# Designing an antibody against a tetratricopeptide repeat protein

How can an antibody cover greasy aromatic rings without stranding the charged side chains beside them? Burying a ring is generally favorable, whereas burying a charge without a partner is costly. A largely helical site on a tetratrico peptide repeat group 5 domain-containing protein from Bacilli poses this problem to an antibody Fv. All structures and outcomes here come from computation, and none from experiment.

Target, possibly one domain of the protein: MSSEELEDALLGLGSTYRTLGEYEKSKQIFLKGMETYPDNKAIQTFYAMTLYNLKEHSKAMEILLNCLTETTKDPAILSYRKAIDFYSNQLDRLWK

Starting antibody: VH: EVQLVQSGAEVKKPGASVKVSCKASGYTSNLYFDYWVRQAPGQGLEWIGEIFPFAGYKNFNEKFKSRATLTVDTSTSTAYLELSSLRSEDTAVYYCARWDTTDYWGQGTLVTVSS VL: DIQMTQSPSSLSASVGDRVTITCKASQNVKNYFAWFQQKPGKAPKGLIYSADHLHSGVPSRFSGSGSGTDFTLTISSLQPEDFATYYCQQDYGDRWTFGQGTKVEIK

Modelled complex:
């Protein structure tokens, strides 16, 4: 199986487990996918969806916000990249 | 459009302190970081530190951490850099800046440290 | 700290020449990378952000490329107003660091 075929298979299997409600199985597949393909933003995005289903909402948001700032070409979002990254891992913190 | 206007040039003796101001005019939001950079005569750019005033966050180049103080007066939209225990090598133009993507810089403040 | 090394330190070129300046980061900075232009007596001016995005009002003859550790600024057809010093900069880590600068002289 080629590297690209394995990437697609991990995405498909992890997503299938998530849609069947097998959230912990889905999580383990995506963790393997990210270990094997750490630069694949699609794997990270689907992992965040599974984290949402597992009620790990803060971590899901962190992953998605970092994916957004790393991949966007939208100049309005990029104008706030520093602030988005700053808040991404501390969304629940109250600020004075 | 944001404009950053800095205080005027300063002449100081070694051991003194200097406080440079940077007033923002125009639209501003609580999502901007304020940056401080300096440039010694004939030299390159050197980052001093940054402040995110809404969050009370500050970060400094280790070289300046013991001598530099960054503050912001949000009621006047004015940032301040204070540098203490001045030495002759602190002679430089000091710049404030906001955002690397929107490119707002102050005009610079020359600080001369001489005996 | 992440060190930024520019090459060359200076160059001379004629109007119309293609000019290339390189910058190497000591660590992977992804695309958290910028190029600045500075003319004598003036504040720096941003040219390129996020490695390859032009700042507003910057002429299309300027372009940036690269990611990770190796970055390039290209001026496709040098103009007299491009006489300046150019700095690369990273903001991936907690700290900005700048390259040492490249002075471009026009003949």
């Amino acid at each position: 199986m080629s590297s690209e075929e394995l990437e697609d298979a991990l995405l498909g299997l992890g997503s299938t487990y998530r849609t069947l409600g097998e959230y912990e199985k889905s999580k383990q597949i995506f963790l393997k996918g990210m270990e094997t393909y750490p630069d694949n933003k699609a794997i990270q995005t689907f992992y965040a969806m599974t984290l949402y289903n597992l009620k790990e909402h803060s971590k899901a948001m962190e992953i998605l916000l970092n994916c957004l700032t790393e991949t966007t070409k939208d100049p309005a979002i990029l104008s706030y990249r520093k602030a988005i990254d700053f808040y991404s891992n501390q969304l629940d913190r109250l600020w004075k | 459009e944001v404009q950053l206007v800095q205080s005027g040039a300063e002449v100081k003796k070694p051991g003194a302190s200097v406080k440079v101001s940077c007033k923002a005019s125009g639209y501003t939001s609580n999502l901007y970081f304020d940056y401080w950079v300096r440039q010694a005569p004939g030299q390159g750019l050197e980052w001093i530190g940054e402040i995110f005033p809404f969050a009370g966050y500050k970060n400094f180049n280790e070289k300046f951490k013991s001598r530099a103080t960054l503050t912001v007066d949000t009621s006047t939209s004015t940032a301040y850099l204070e540098l203490s225990s001045l030495r002759s090598e602190d002679t430089a133009v000091y710049y404030c800046a906001r955002w690397d993507t929107t490119d707002y810089w102050g005009q610079g403040t020359l600080v001369t440290v001489s005996s | 700290d992440i060190q930024m090394t520019q090459s060359p330190s200076s160059l001379s070129a004629s109007v119309g020449d293609r000019v290339t300046i390189t910058c190497k980061a000591s660590q992977n900075v992804k695309n958290y990378f910028a190029w600045f232009q500075q003319k004598p007596g003036k504040a720096p001016k941003g040219l390129i952000y996020s490695a390859d995005h032009l700042h507003s009002g910057v002429p299309s003859r300027f372009s940036g490329s690269g990611s990770g550790t190796d970055f390039t600024l290209t001026i496709s057809s040098l103009q007299p107003e491009d006489f300046a010093t150019y700095y690369c900069q990273q903001d991936y880590g907690d700290r900005w660091t700048f390259g040492q600068g490249t002075k471009v002289e026009i003949k």

Numbering is sequential along each chain. Antibody residues are marked HC (heavy chain) or LC (light chain), and unmarked residues belong to the target.

Initially, HC F33, F52, A55 and Y57 surround the target's F86, while HC W99 and T101 cover the stretch from L78 to Y80. Salt bridges join HC E50 to K82, LC D91 to R81, and LC K30 to E70. Each step alters the incumbent, the best design so far.

## Step 1: HC A55→V, HC W99→M

What happens when CDR-H2 gains bulk and CDR-H3 loses a ring?

Result: The variant is a better predicted binder and becomes the incumbent. HC V55 keeps alanine's contacts with F86 and W95 and also reaches Y87, plausibly fitting this aromatic patch more fully. HC M99 gives up tryptophan's hold on S79 and Y80, so that packing appears dispensable. Neither substitution can take sole credit.

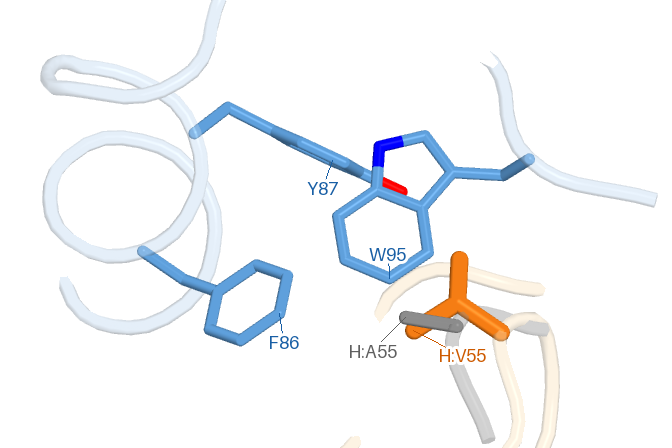
HC A55→V beside F86, Y87 and W95, with the old side chain gray, the new one orange and target residues blue. Only one of the repeated predictions is pictured each time, with dashes for its possible hydrogen bonds; the discussion ignores those that don't recur across predictions.

## Step 2: HC L31→Q, HC F33→W, HC V55→D

How do a larger ring and added polarity fare in CDR-H1 and CDR-H2?

Result: This is a far poorer predicted binder, and the incumbent stays. The original residues cover Y80, K82, A83 and the aromatic patch, but the variant cannot be placed reliably. Aspartate among rings and crowding by tryptophan are possible causes.

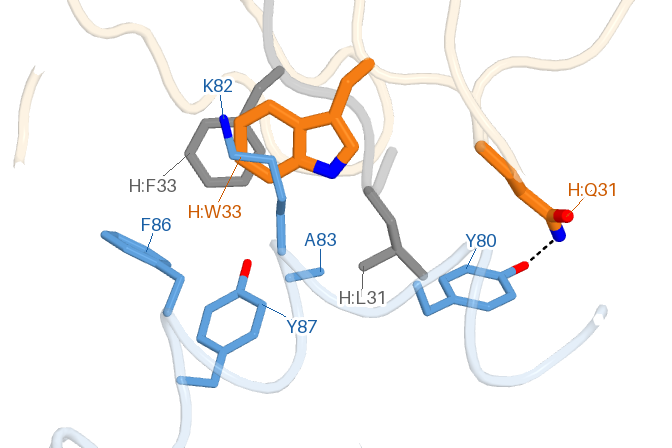
HC F33→W and HC L31→Q with Y80, K82, A83, F86 and Y87.

## Step 3: HC L31→M, HC F52→K, LC Y32→F

What follows when CDR-H1 takes methionine, CDR-H2 takes lysine and CDR-L1 loses a hydroxyl?

Result: A poorer predicted binder emerges and is set aside. HC M31 still meets Y80, but HC K52 leaves F86 and Y87 for Y80 and the S79 backbone. LC F32 cannot hydrogen-bond to D85 as tyrosine does. The antibody shifts and loses the HC E50 salt bridge to K82, so the damage probably has several sources.

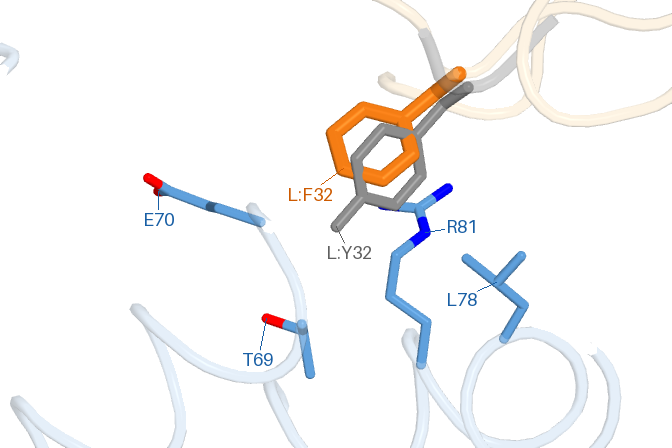
LC Y32→F, overlaid in the new pose, with T69, E70, L78 and R81.

## Step 4: HC Y35→L, LC Y32→R

What comes of replacing a tyrosine in the first CDR of each chain?

Result: The variant is a comparable predicted binder, so the incumbent remains. HC L35 loses tyrosine's contact with K82. LC R32 trades the D85 hydrogen bond for salt bridges to E70 and D85 and a hydrogen bond to T69. It also approaches the positive R81, so gains and costs may cancel.

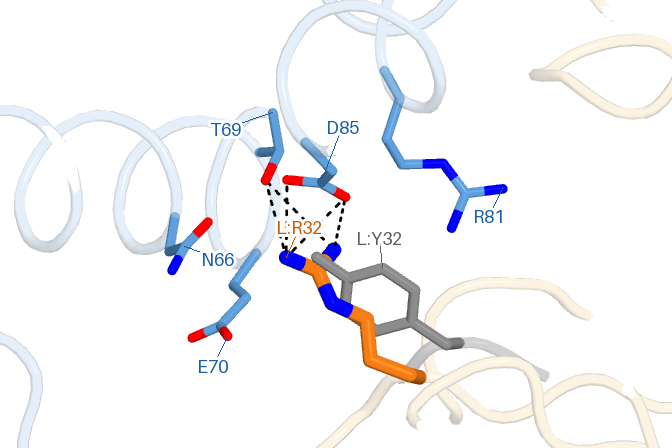
LC Y32→R among N66, T69, E70, R81 and D85.

## Step 5: HC F52→W, HC Y57→F, LC S50→A

How does the antibody respond to different CDR-H2 rings and a smaller CDR-L2 residue?

Result: It becomes a much poorer predicted binder, and nothing is kept. In the incumbent, both rings lie against F86 and LC S50 hydrogen-bonds to R81. Tryptophan may be too bulky here, but without a trustworthy pose the cause remains open.

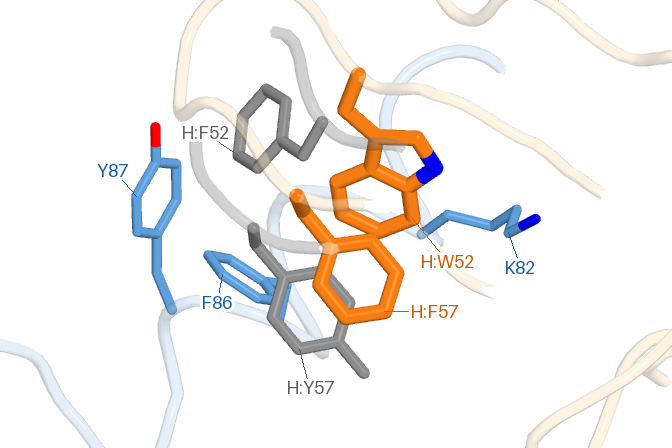
HC F52→W and HC Y57→F near K82, F86 and Y87.

## Step 6: HC F33→I, LC S50→R

What do isoleucine in CDR-H1 and arginine in CDR-L2 bring?

Result: The pair yields a far poorer predicted binder and is dropped. No dependable arrangement is found. Isoleucine removes the flat ring that meets K82, A83 and F86, while arginine replaces a hydrogen-bond partner of R81 with a like charge. Either could be responsible.

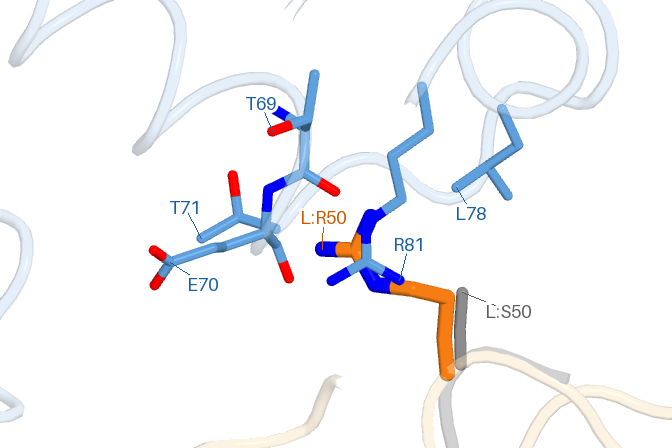
LC S50→R, placed on the earlier pose, with T69, E70, T71, L78 and R81.

## Step 7: HC F54→Q, HC T101→V, LC S50→V

What if CDR-H2 becomes more polar while CDR-H3 and CDR-L2 become greasier?

Result: These substitutions make a better predicted binder, the new incumbent. HC Q54 hydrogen-bonds to Y87, which phenylalanine only grazes. HC V101 keeps threonine's contacts with L78 and S79 and adds P75, nonpolar surface that should suit valine. LC V50 merely brushes L78 and R81, showing that serine's hydrogen bond to R81 can be spared. The individual contributions are unresolved.

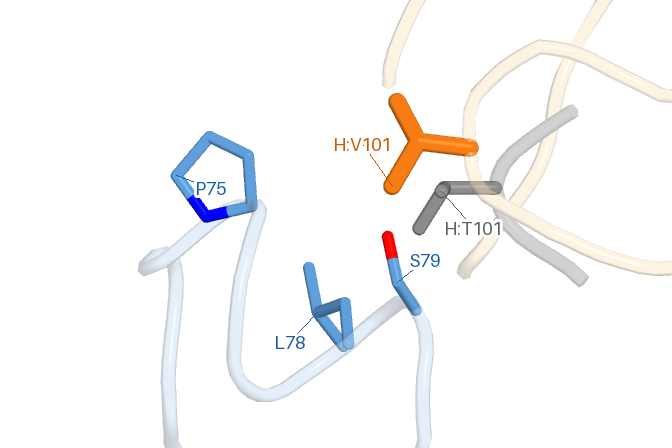
HC T101→V against P75, L78 and S79.

## Step 8: HC F52→Y, HC Y57→N

How does CDR-H2 fare with an added hydroxyl and an amide in place of a ring?

Result: The design is a poorer predicted binder and is discarded. HC Y52 stays against F86 and Y87 and hydrogen-bonds to the latter, but loses A83. HC N57 still meets F86, with less nonpolar surface to offer. The new bond apparently fails to repay the reduced packing.

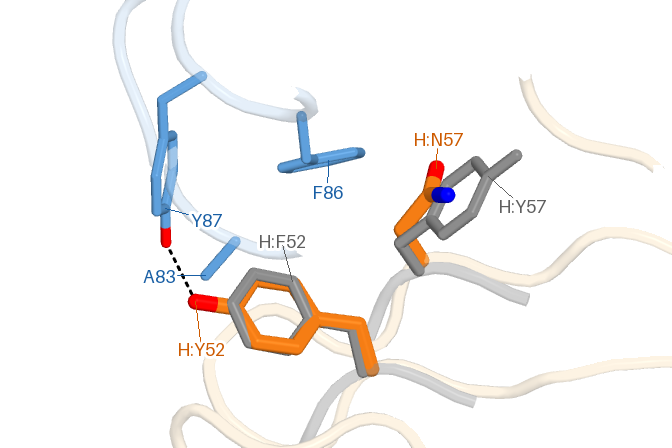
HC F52→Y and HC Y57→N with A83, F86 and Y87.

## Step 9: HC M99→D, LC H53→L

What is the effect of an acid in CDR-H3 and a leucine in CDR-L2?

Result: A better predicted binder takes over as incumbent. LC L53 rests against K73, which histidine scarcely reaches, and neighboring LC D52 gains a salt bridge to it. This suits lysine, with its hydrocarbon stem and charged tip. HC D99 lightly contacts S79 and K82, where methionine has no lasting partner, and may contribute too.

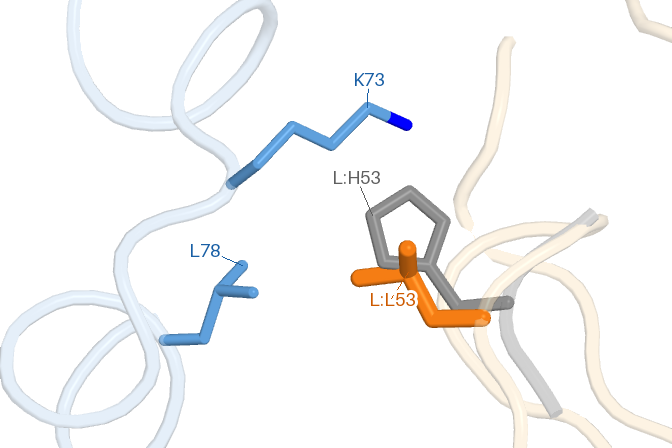
LC H53→L beside K73 and L78.

## Step 10: HC V55→M, HC V101→L

What happens when valines in CDR-H2 and CDR-H3 give way to longer side chains?

Result: The variant is a poorer predicted binder, so the valines stay. HC M55 meets the same F86, Y87 and W95. HC L101 keeps S79 but exchanges L78 for P75, and HC F52 loses A83. Extra length may disturb the fit.

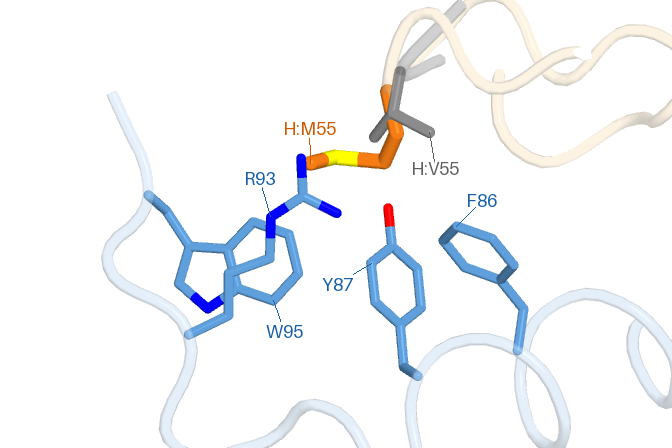
HC V55→M with F86, Y87, R93 and W95.

## Step 11: HC D100→E, LC D94→G

What follows from lengthening an acid in CDR-H3 and removing one from CDR-L3?

Result: This is an equivalent predicted binder, and the incumbent holds. Neither aspartate engages the target consistently. HC E100 reaches R81 to form a salt bridge, and LC G94 skims K82. The cost of stripping water from the charges may offset their attraction.

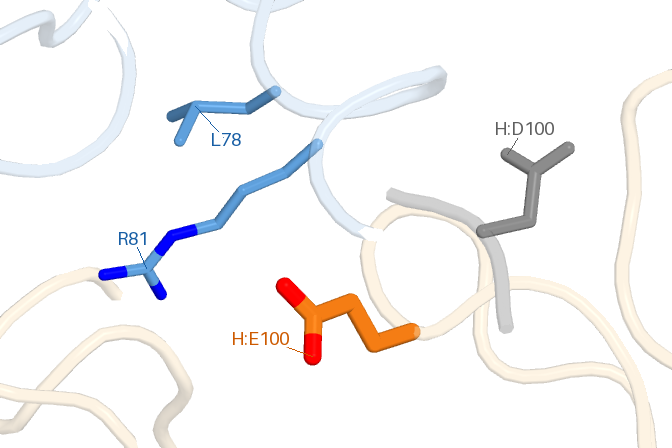
HC D100→E, overlaid in the new pose, with L78 and R81.

## Step 12: HC V55→I, LC N31→D, LC Y32→R

How do isoleucine in CDR-H2 and adjacent charges in CDR-L1 perform?

Result: They produce a far poorer predicted binder and are rejected. HC I55 loses Y87. LC D31 loses asparagine's hydrogen bonds to R81 and the E70 backbone, and LC R32 binds T69 and D85 but no longer covers E70 or R81. Since that arginine is tolerated in step 4, suspicion falls on its companions or the combination, particularly an acid placed near E70.

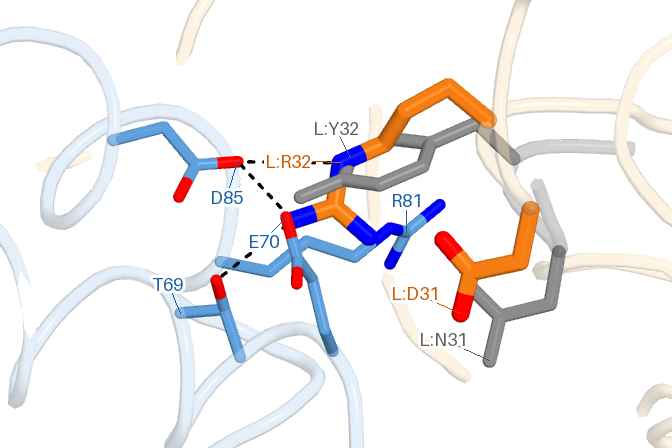
LC Y32→R and LC N31→D with T69, E70, R81 and D85.

## Step 13: HC K58→Q, HC D100→E

What if CDR-H2 loses a charge while the CDR-H3 acid lengthens?

Result: The variant is neither a better nor a poorer predicted binder and is not adopted. Neither position holds the target steadily, before or after. The R81 salt bridge of step 11 does not recur, suggesting that it is unreliable.

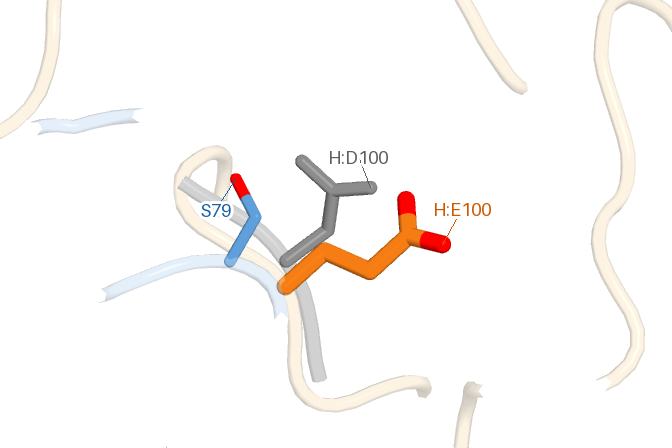
HC D100→E near S79.

## Step 14: HC S29→T, HC F33→P, LC K30→T

How do threonines and a proline fare in CDR-H1 and CDR-L1?

Result: The outcome is a much poorer predicted binder, leaving the incumbent in place. HC T29 loses a faint Y80 contact, HC P33 loses K82 and F86, and LC T30 loses the E70 salt bridge. The pose moves and HC F52 leaves F86 and Y87, consistent with anchors failing on both chains.

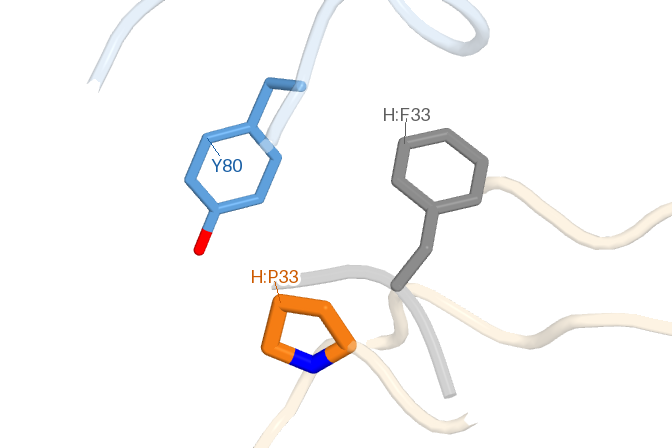
HC F33→P, overlaid in the new pose, with Y80.

## Step 15: HC D99→G, HC D100→S

What happens when CDR-H3 swaps neighboring acids for small neutral residues?

Result: A similar predicted binder results, and the aspartates stay. HC G99 loses its light contacts, while HC S100 nestles against S79 and Y80 and hydrogen-bonds to the R81 and K82 backbone. HC F52 loses A83 and HC V101 loses S79, perhaps offsetting this. Neither acid appears essential.

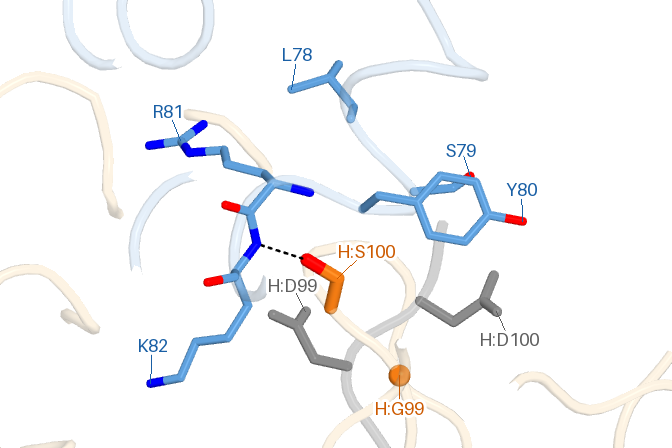
HC D100→S and HC D99→G, overlaid in the new pose, with L78, S79, Y80, R81 and K82.

## Step 16: HC F33→L, HC V55→A

What do smaller nonpolar residues do in CDR-H1 and CDR-H2?

Result: They give a poorer predicted binder and are not retained. HC A55 keeps valine's aromatic partners, but HC L33 loses F86 and only grazes K82 and A83. The HC E50 salt bridge disappears, although the LC D91 backbone gains a hydrogen bond to K82. The phenylalanine ring may help hold this lysine in position.

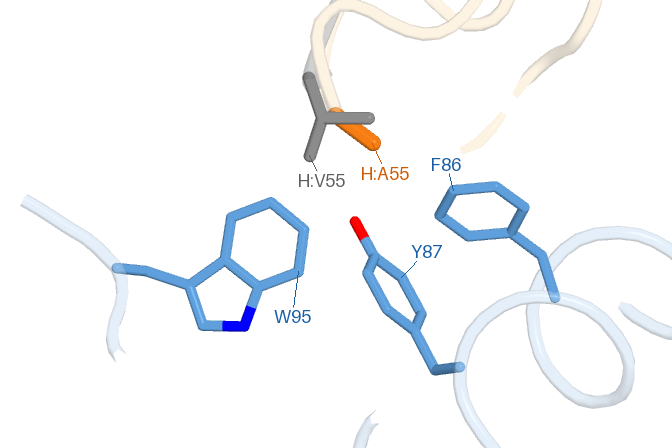
HC V55→A beside F86, Y87 and W95.

## Step 17: HC Y32→W, HC Y35→R

How does CDR-H1 respond to tryptophan and arginine in place of tyrosines?

Result: The design is about as good a predicted binder, so the incumbent stands. HC W32 keeps Y80 and adds a hydrogen bond to the S79 backbone. HC R35 presses closer to K82 than tyrosine does, and their repulsion may cancel the gains, which include a salt bridge from LC D91 to K82.

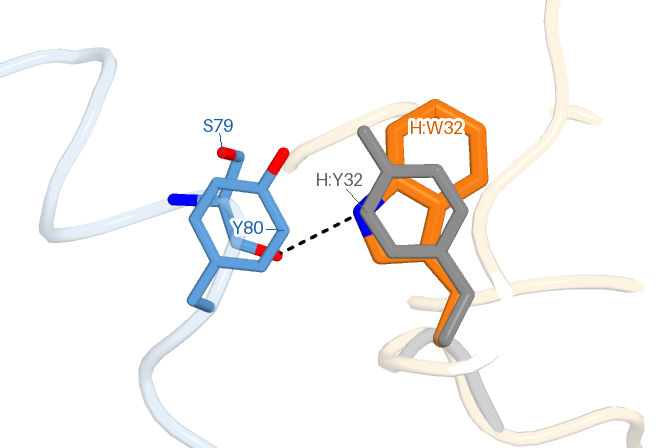
HC Y32→W with S79 and Y80.

## Step 18: HC L31→N, HC F33→L

What comes of pairing asparagine with leucine in CDR-H1?

Result: This variant is a far poorer predicted binder and is set aside. HC N31 replaces packing against Y80 with a hydrogen bond, and HC L33 again loses F86. The antibody shifts, taking HC F52 from A83 and F86 toward Y80. Additional hydrogen bonds apparently cannot replace the nonpolar fit.

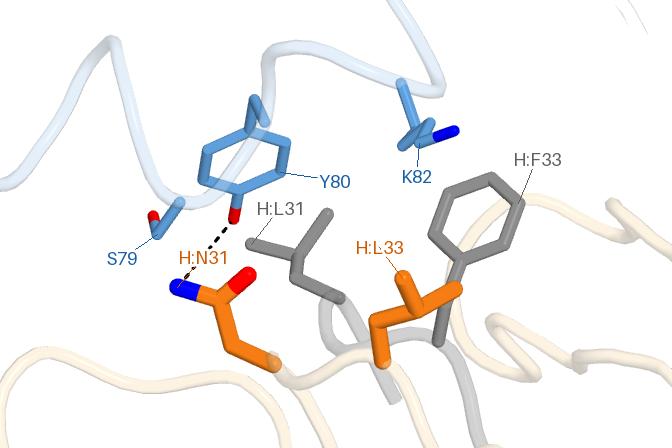
HC F33→L and HC L31→N, overlaid in the new pose, with S79, Y80 and K82.

## The final design

The step 9 design is the best overall and a far better predicted binder than the start, with a moderately confident modelled interface. It carries HC F54→Q, HC A55→V, HC W99→D, HC T101→V, LC S50→V and LC H53→L.

Final antibody: VH: EVQLVQSGAEVKKPGASVKVSCKASGYTSNLYFDYWVRQAPGQGLEWIGEIFPQVGYKNFNEKFKSRATLTVDTSTSTAYLELSSLRSEDTAVYYCARDDVTDYWGQGTLVTVSS VL: DIQMTQSPSSLSASVGDRVTITCKASQNVKNYFAWFQQKPGKAPKGLIYVADLLHSGVPSRFSGSGSGTDFTLTISSLQPEDFATYYCQQDYGDRWTFGQGTKVEIK

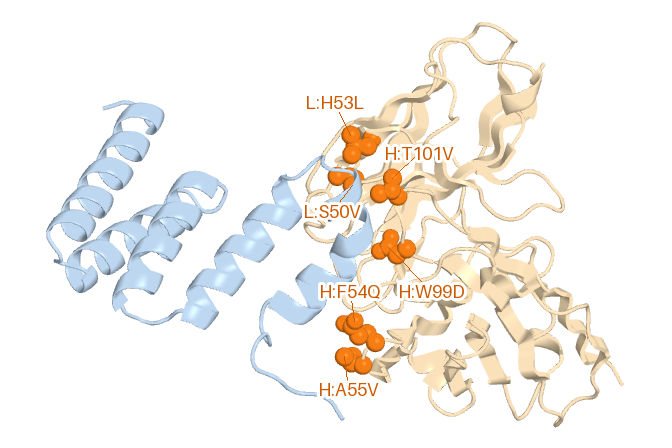
The final complex, with the target pale blue, the antibody pale orange and substituted side chains as orange spheres.

## What this target wants from a binder

The predictions favor close nonpolar cover for F86, Y87 and W95: phenylalanine at HC 33 and HC 52, valine at HC 55 and tyrosine at HC 57. Every variant replacing either phenylalanine is a poorer predicted binder, though other substitutions always accompany the change. Nearby, the favored design sets HC L31 and HC Y32 against Y80, and compact valines at HC 101 and LC 50 against L78.

The predictions also favor matched polar partners: HC E50 for K82, HC Q54 for Y87, LC K30 for E70, LC N31 for R81 and LC Y32 for D85. K73 is served by both the charge of LC D52 and the hydrocarbon of LC L53. HC 99 and HC 100 appear permissive.

The combinations to avoid, on these predictions, are those that resize the valines, put charge into the aromatic patch or near a like charge, or trade established packing for extra hydrogen bonds.